Shaping a nanobody against a Shewanella PepSY domain

The surface this nanobody covers, on a PepSY domain-containing protein from Shewanella, is made of strands, neighbouring loops and part of a helix. It mixes hydrophobic side chains with acidic and other polar ones. All structures and outcomes here are computed predictions, plausible but untested by experiment.

Target sequence: MVRLLVSLCFFPFMAMAAPSIHSLLAQDGLVNPVSVMEQWEQQQKGTLCGFGLDIENEQLVYLLSAINIDSKEVYQLEFNAQDGALLDETSKPYEGKEIEQLHAVSLMRDKNISFSSLVTMAIHNQSGYLLQADLDHDLSISYLELQMLNNEAKNVIAFDIENLRPLPLLKWD

Starting nanobody: QVQLQESGGGLVQPGGSLRLSCAASGSISSFNAMGWYRQPPGKQREWVATIVKLGSTLYADSVKGRFAISRDNAKNTVYLQMNDLKPEDTAVYYCNAYSRSGSSWGQGTQVTVSS

The predicted pose of the binder on its target:
């Protein structure tokens, strides 16, 4: 009997890989990441400044970052993407990236605009899944930078906080 | 692996209160989060409340202002104080302990709010 029969018996087990972010994003019943942002913002514990995705225990998690200007700390938050449950909250002092984000956070507070509102405005004409969103400040412009996944292609967009409209990518490169 | 045991469920009239307890067989201070879920009749299990290692709490919108989660690390126990109970709060309530290495679940306790 040829080794091919033994290989066929083992291939199904070897083909069973850990889930990818793309495969987990395609599943039904995920909580809208904007709803998670809004829920946390209602606690008034700080200003959201970042969103991302990760996999923990073979399940999709939403990562949020928040800055508290008064305590001078950044919070890292993890949420279950299937049910919206808070899974973790840690904090640490400001680091270099968070200091740069303070310009955008200050502008958002002056305009009374939430991170969730910025994300909603930025993505409302976009299709696909939100992979990442971060506040940034460069060349005297405070903006939200987002990554979207649409049909296996990543697309980067930017949204001006001062004028509440899309920014051309050519202006920051 | 830490084992979790819920207690305090029962039958209560609308507007009433119950306090659920979740006793752990070991230290709860090492988990990233402790929390409560519920499964209403004929529905999927839904998240209710979380208390994280640093002490912050978060609640599902449907229970915010009516429910309070707390813990006693010395007793390795997490509590859910449920006030102003409504018929839609009827469910099996489950205690959960979460870490990045995995979750532990209790067996559940029935809460019934009869109108």

Residues are numbered sequentially along each chain, not by an antibody scheme. Each variant is made from the best design so far and compared with it, and only improvements carry forward.

Q: Binder A33, in CDR1, rests against target L87. Would changing A to W at position 33 improve predicted binding?

A: No, it is a large setback. The model finds no convincing placement for the nanobody, probably because tryptophan needs much more room than alanine.

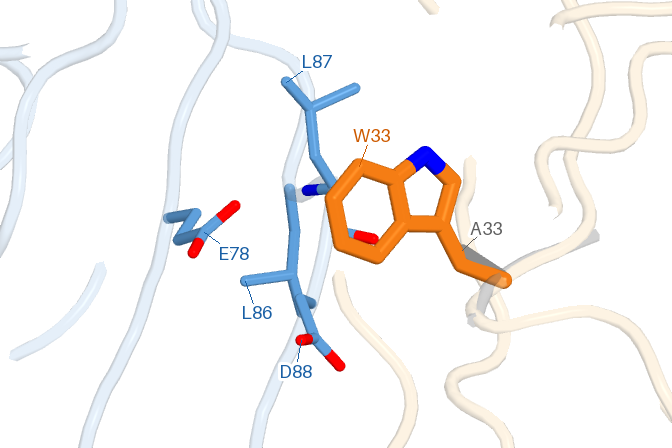
A to W at position 33, laid onto the earlier pose, with the old side chain gray, the new one orange and target E78, L86, L87 and D88 blue. The close-ups each come from a single predicted structure, whose polar contacts are dashed; the text follows the consensus of the predictions, so the two can differ.

Q: Binder K53, in CDR2, makes no consistent contact with the target. Is K to R at position 53 expected to bind worse?

A: No, far better, and R53 is kept. Arginine makes no consistent contact either, so the contacts do not explain the gain.

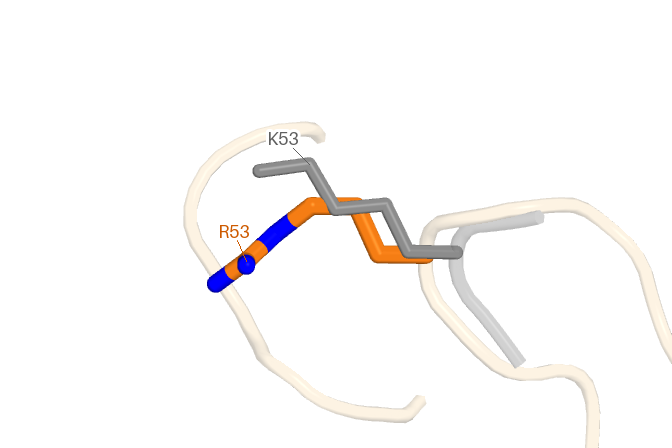
K to R at position 53, with no target residue near enough to draw.

Q: Binder R100, in CDR3, lies against target E56 and forms salt bridges with E56, E78 and D88. R to N at position 100 would impair recognition: true?

A: Not true; predicted recognition stays steady, and R100 remains. Asparagine only grazes target E56 and N57, and binder N32 loses its hydrogen bond to target D88. The salt bridges may add little because water competes for their charges.

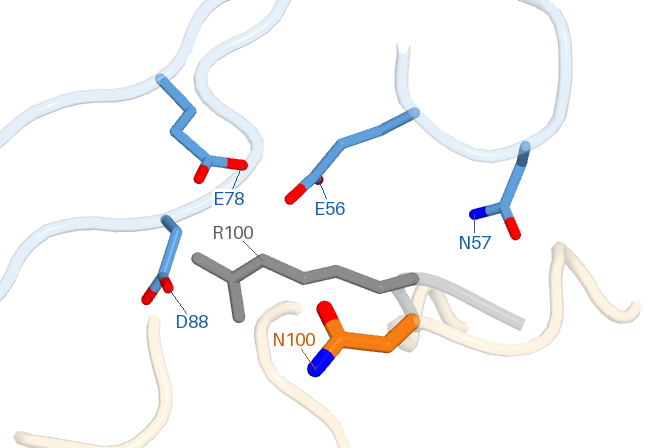
R to N at position 100, with target E56, N57, E78 and D88.

Q: Is A to F at position 33, replacing the methyl group against target L87, predicted to bind more strongly?

A: No, it appears to bind more weakly. The nanobody sits differently, with phenylalanine against target V74, Y75, T90, S91 and K92. The ring probably cannot fit the original site.

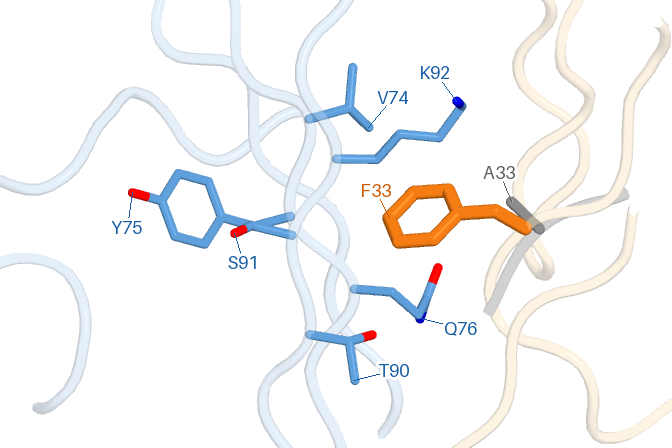
A to F at position 33, with the old binder laid onto the new pose near target V74, Y75, T90, S91 and K92.

Q: Binder S56, in CDR2, hydrogen bonds to target E89. Before S to V at position 56 goes on an order sheet, does it hurt binding?

A: Yes, predicted binding suffers greatly, and no reliable arrangement emerges. Valine has no hydroxyl to offer the target's carboxylate, a likely cause.

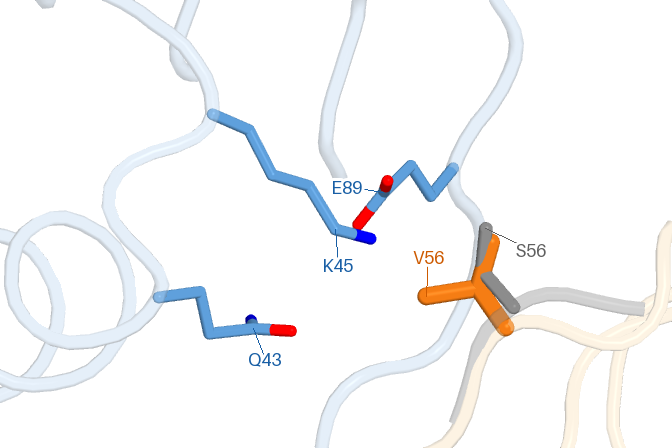
S to V at position 56, with target Q43, K45 and E89.

Q: Binder L58 nestles against target Q39, Q43, F79 and L86, while binder Y98 hydrogen bonds to target E56 and leans on L87. Would L to Y at position 58 with Y to T at position 98 improve the design?

A: No, the prediction is a large setback, with no dependable binding geometry. Crowding at 58 or lost reach at 98 could be responsible; this variant cannot separate them.

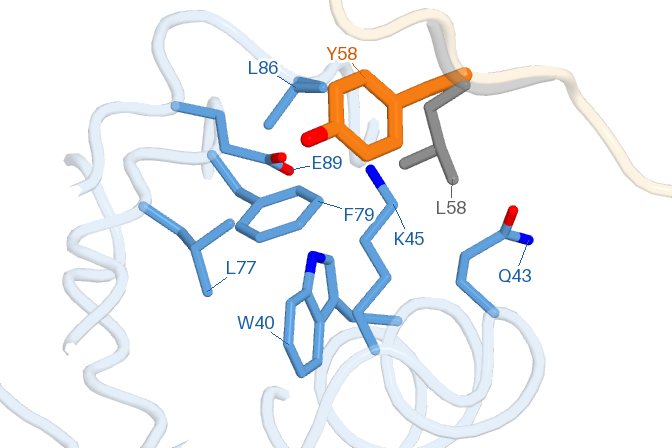
L to Y at position 58, laid onto the earlier pose near target Q43, F79 and L86.

Q: Is L to I at position 58 alone, reshaping the side chain against target Q39, Q43, F79 and L86, expected to bind worse?

A: Yes, worse. Isoleucine keeps the other contacts but loses target Q43, while binder Y37 comes to touch target D83. Branching nearer the backbone seems to suit this patch less well.

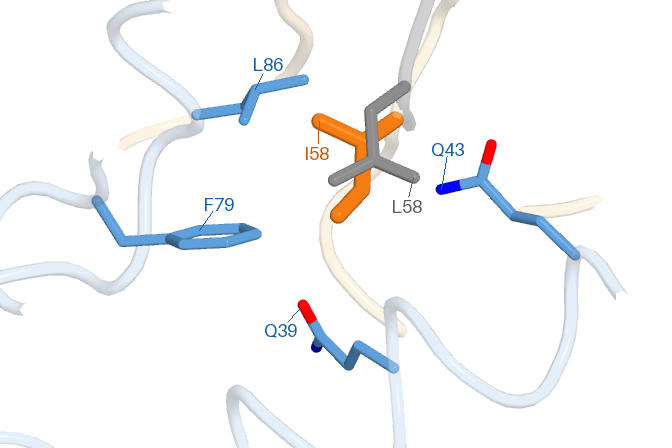
L to I at position 58, with target Q39, Q43, F79 and L86.

Q: Y to G at position 98, replacing the side chain that meets target E56 and L87, would impair recognition. True?

A: True, predicted recognition is severely impaired, and the model cannot place the nanobody with confidence. Glycine offers neither ring nor hydroxyl and may also loosen CDR3.

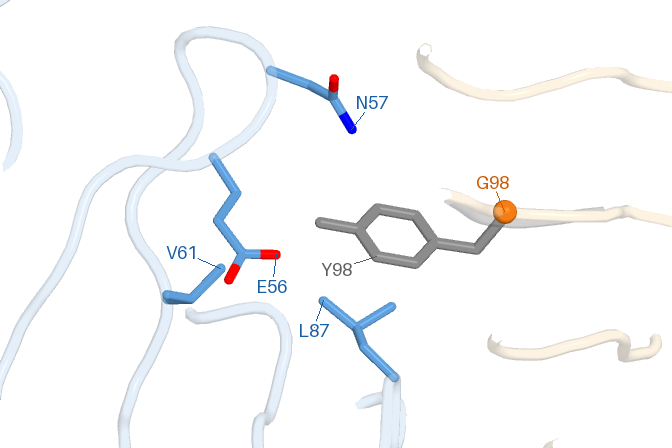
Y to G at position 98, laid onto the earlier pose near target E56, N57, V61 and L87.

Q: Binder V52 touches target L86, D88 and E89, and the backbone of binder Y59 hydrogen bonds to target Q39. Is V to Y at position 52 with Y to N at position 59 predicted to bind more strongly?

A: No, far more weakly, with no trustworthy placement. Tyrosine may be too bulky at 52, though either mutation could be the cause.

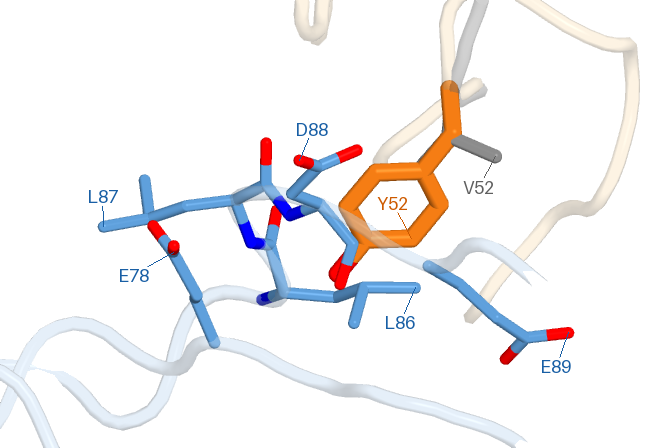
V to Y at position 52, laid onto the earlier pose near target L86, D88 and E89.

Q: Y to N at position 98 puts a short amide where tyrosine meets target E56 and L87. Before we order it, does it hurt binding?

A: Yes, modelled binding suffers greatly. Asparagine only brushes target L87, and hydrogen bonds vanish from binder N32, T50 and Y59 to target D88, L86 and Q39, respectively. Tyrosine seems to steady the wider interface.

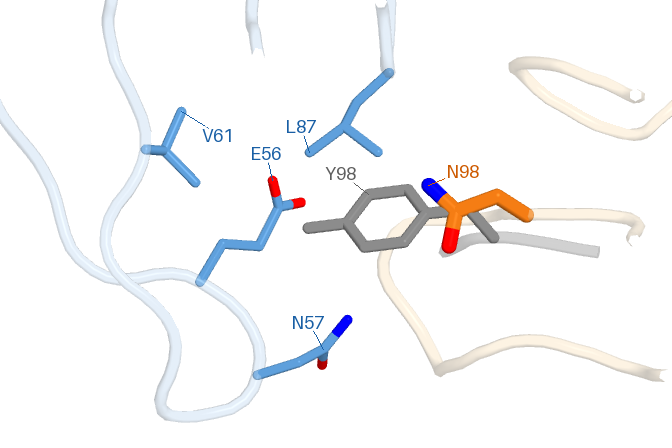
Y to N at position 98, with target E56, N57, V61 and L87.

Q: Would S to T at position 56, where serine hydrogen bonds to target E89, improve on the best design so far?

A: Yes, a predicted improvement, and T56 is kept. Threonine retains that bond, adds one to target K45 and presses against E89, a contact binder V52 gives up. Since similarly shaped valine fares badly, the hydroxyl probably matters, with the methyl adding fit.

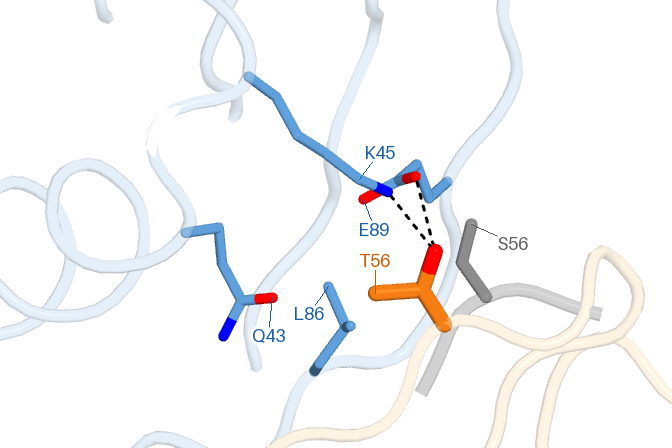
S to T at position 56, with target Q43, K45, L86 and E89.

Q: Is A to G at position 33, where alanine touches target L87, expected to bind worse?

A: Yes, worse. Glycine scarcely reaches L87, and binder Y98 loses a hydrogen bond to target N57. This position seems to prefer a small side chain to none.

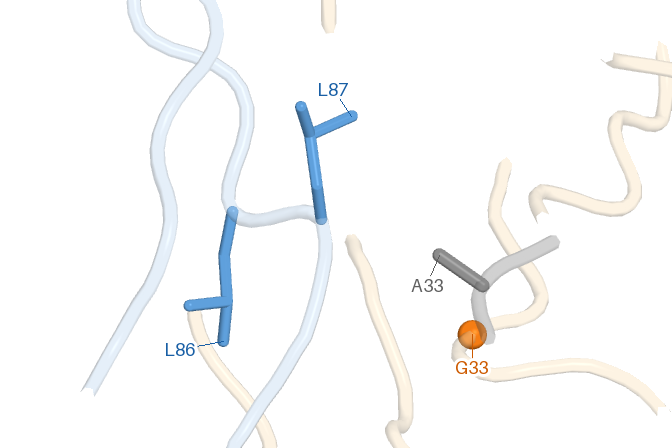
A to G at position 33, with target L86 and L87.

Q: Binder A33 touches target L87, and binder V52 touches target L86 and D88. A to S at position 33 with V to T at position 52 would impair recognition: true?

A: Not true; predicted recognition improves, and both are kept. Serine hydrogen bonds to the backbone of target L87, while threonine touches target L86 and E89 and hydrogen bonds to the latter. Binder L54 gains contact with target Y75, although binder Y98, S99 and G102 lose hydrogen bonds to target N57. Adding hydroxyls with little extra bulk probably helps, but neither mutation can take the credit alone.

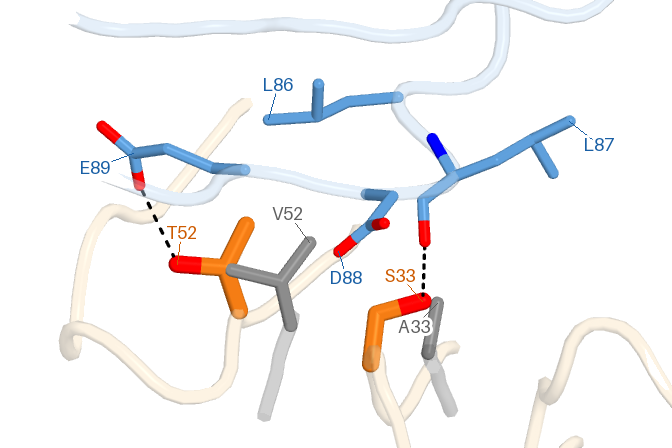
A to S at position 33 and V to T at position 52, with target L86, L87, D88 and E89.

Q: Binder Y98 still meets target E56 and L87, while binder G102 grazes target N57. Is Y to A at position 98 with G to N at position 102 predicted to bind more strongly?

A: No, far more weakly. Alanine hardly reaches L87, asparagine finds no lasting partner, and the nanobody shifts. Binder S33 and T50 lose their bonds to the target backbone, and binder W47 leaves target A85. The other variants at 98 make tyrosine's loss the likelier cause.

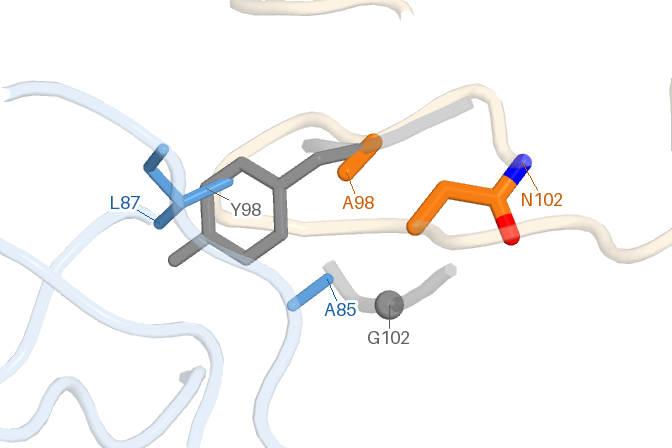
Y to A at position 98 and G to N at position 102, with the old binder laid onto the new pose near target A85 and L87.

Q: Binder Y59 hydrogen bonds through its backbone to target Q39. Before we order Y to K at position 59, does it hurt binding?

A: No, it is predicted to be essentially neutral, and Y59 stays. The bond survives, plausibly because it needs no particular side chain, though binder T57 loses its backbone bond to target Q43.

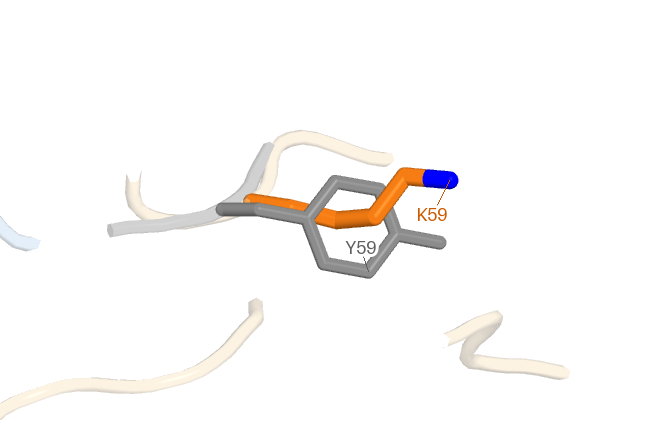
Y to K at position 59, with no target residue near enough to draw.

Q: Binder T56 touches target Q43 and E89 and hydrogen bonds to K45 and E89. Would T to Q at position 56 improve the design?

A: No, it is a large predicted setback. Glutamine lies instead against target Q39, W40, Q43 and F79. Binder T52 and T57 lose their bonds to target E89 and Q43, and binder L54 leaves target Y75. The longer side chain probably overshoots a site suited to a short hydroxyl.

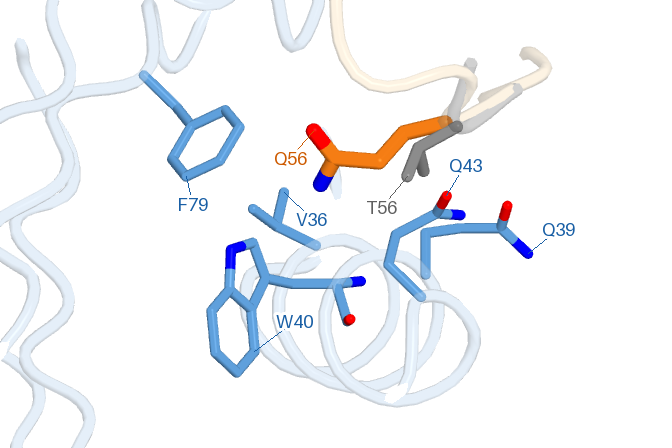
T to Q at position 56, with the old binder laid onto the new pose near target Q39, W40, Q43 and F79.

The best design overall carries A to S at position 33, V to T at position 52, K to R at position 53 and S to T at position 56. Its interface is confidently modelled, and it is predicted to bind far better than the start.

Final nanobody: QVQLQESGGGLVQPGGSLRLSCAASGSISSFNSMGWYRQPPGKQREWVATITRLGTTLYADSVKGRFAISRDNAKNTVYLQMNDLKPEDTAVYYCNAYSRSGSSWGQGTQVTVSS

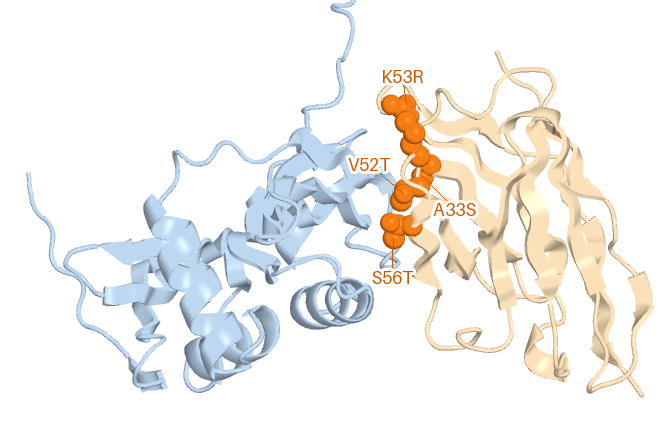
The whole final complex, with the target pale blue, the binder pale orange and side chains that differ from the start as orange spheres.

The predictions favor a binder fitted closely along target L86 to E89. They favor tyrosine at binder position 98, spanning target E56 and L87, and leucine at 58, against target Q43, F79 and L86. Small hydroxyl-bearing residues supply hydrogen bonds: binder S33 and T50 to the target backbone, and binder T52 and T56 to target E89, although S33 and T52 are tested only together and T50 is never varied. Arginine is favored over lysine at 53 for reasons the contacts leave open, while positions 59 and 100 tolerate the replacements tried. The predictions argue against aromatic bulk or glycine at 33, valine or glutamine at 56, isoleucine at 58 and a small residue at 98.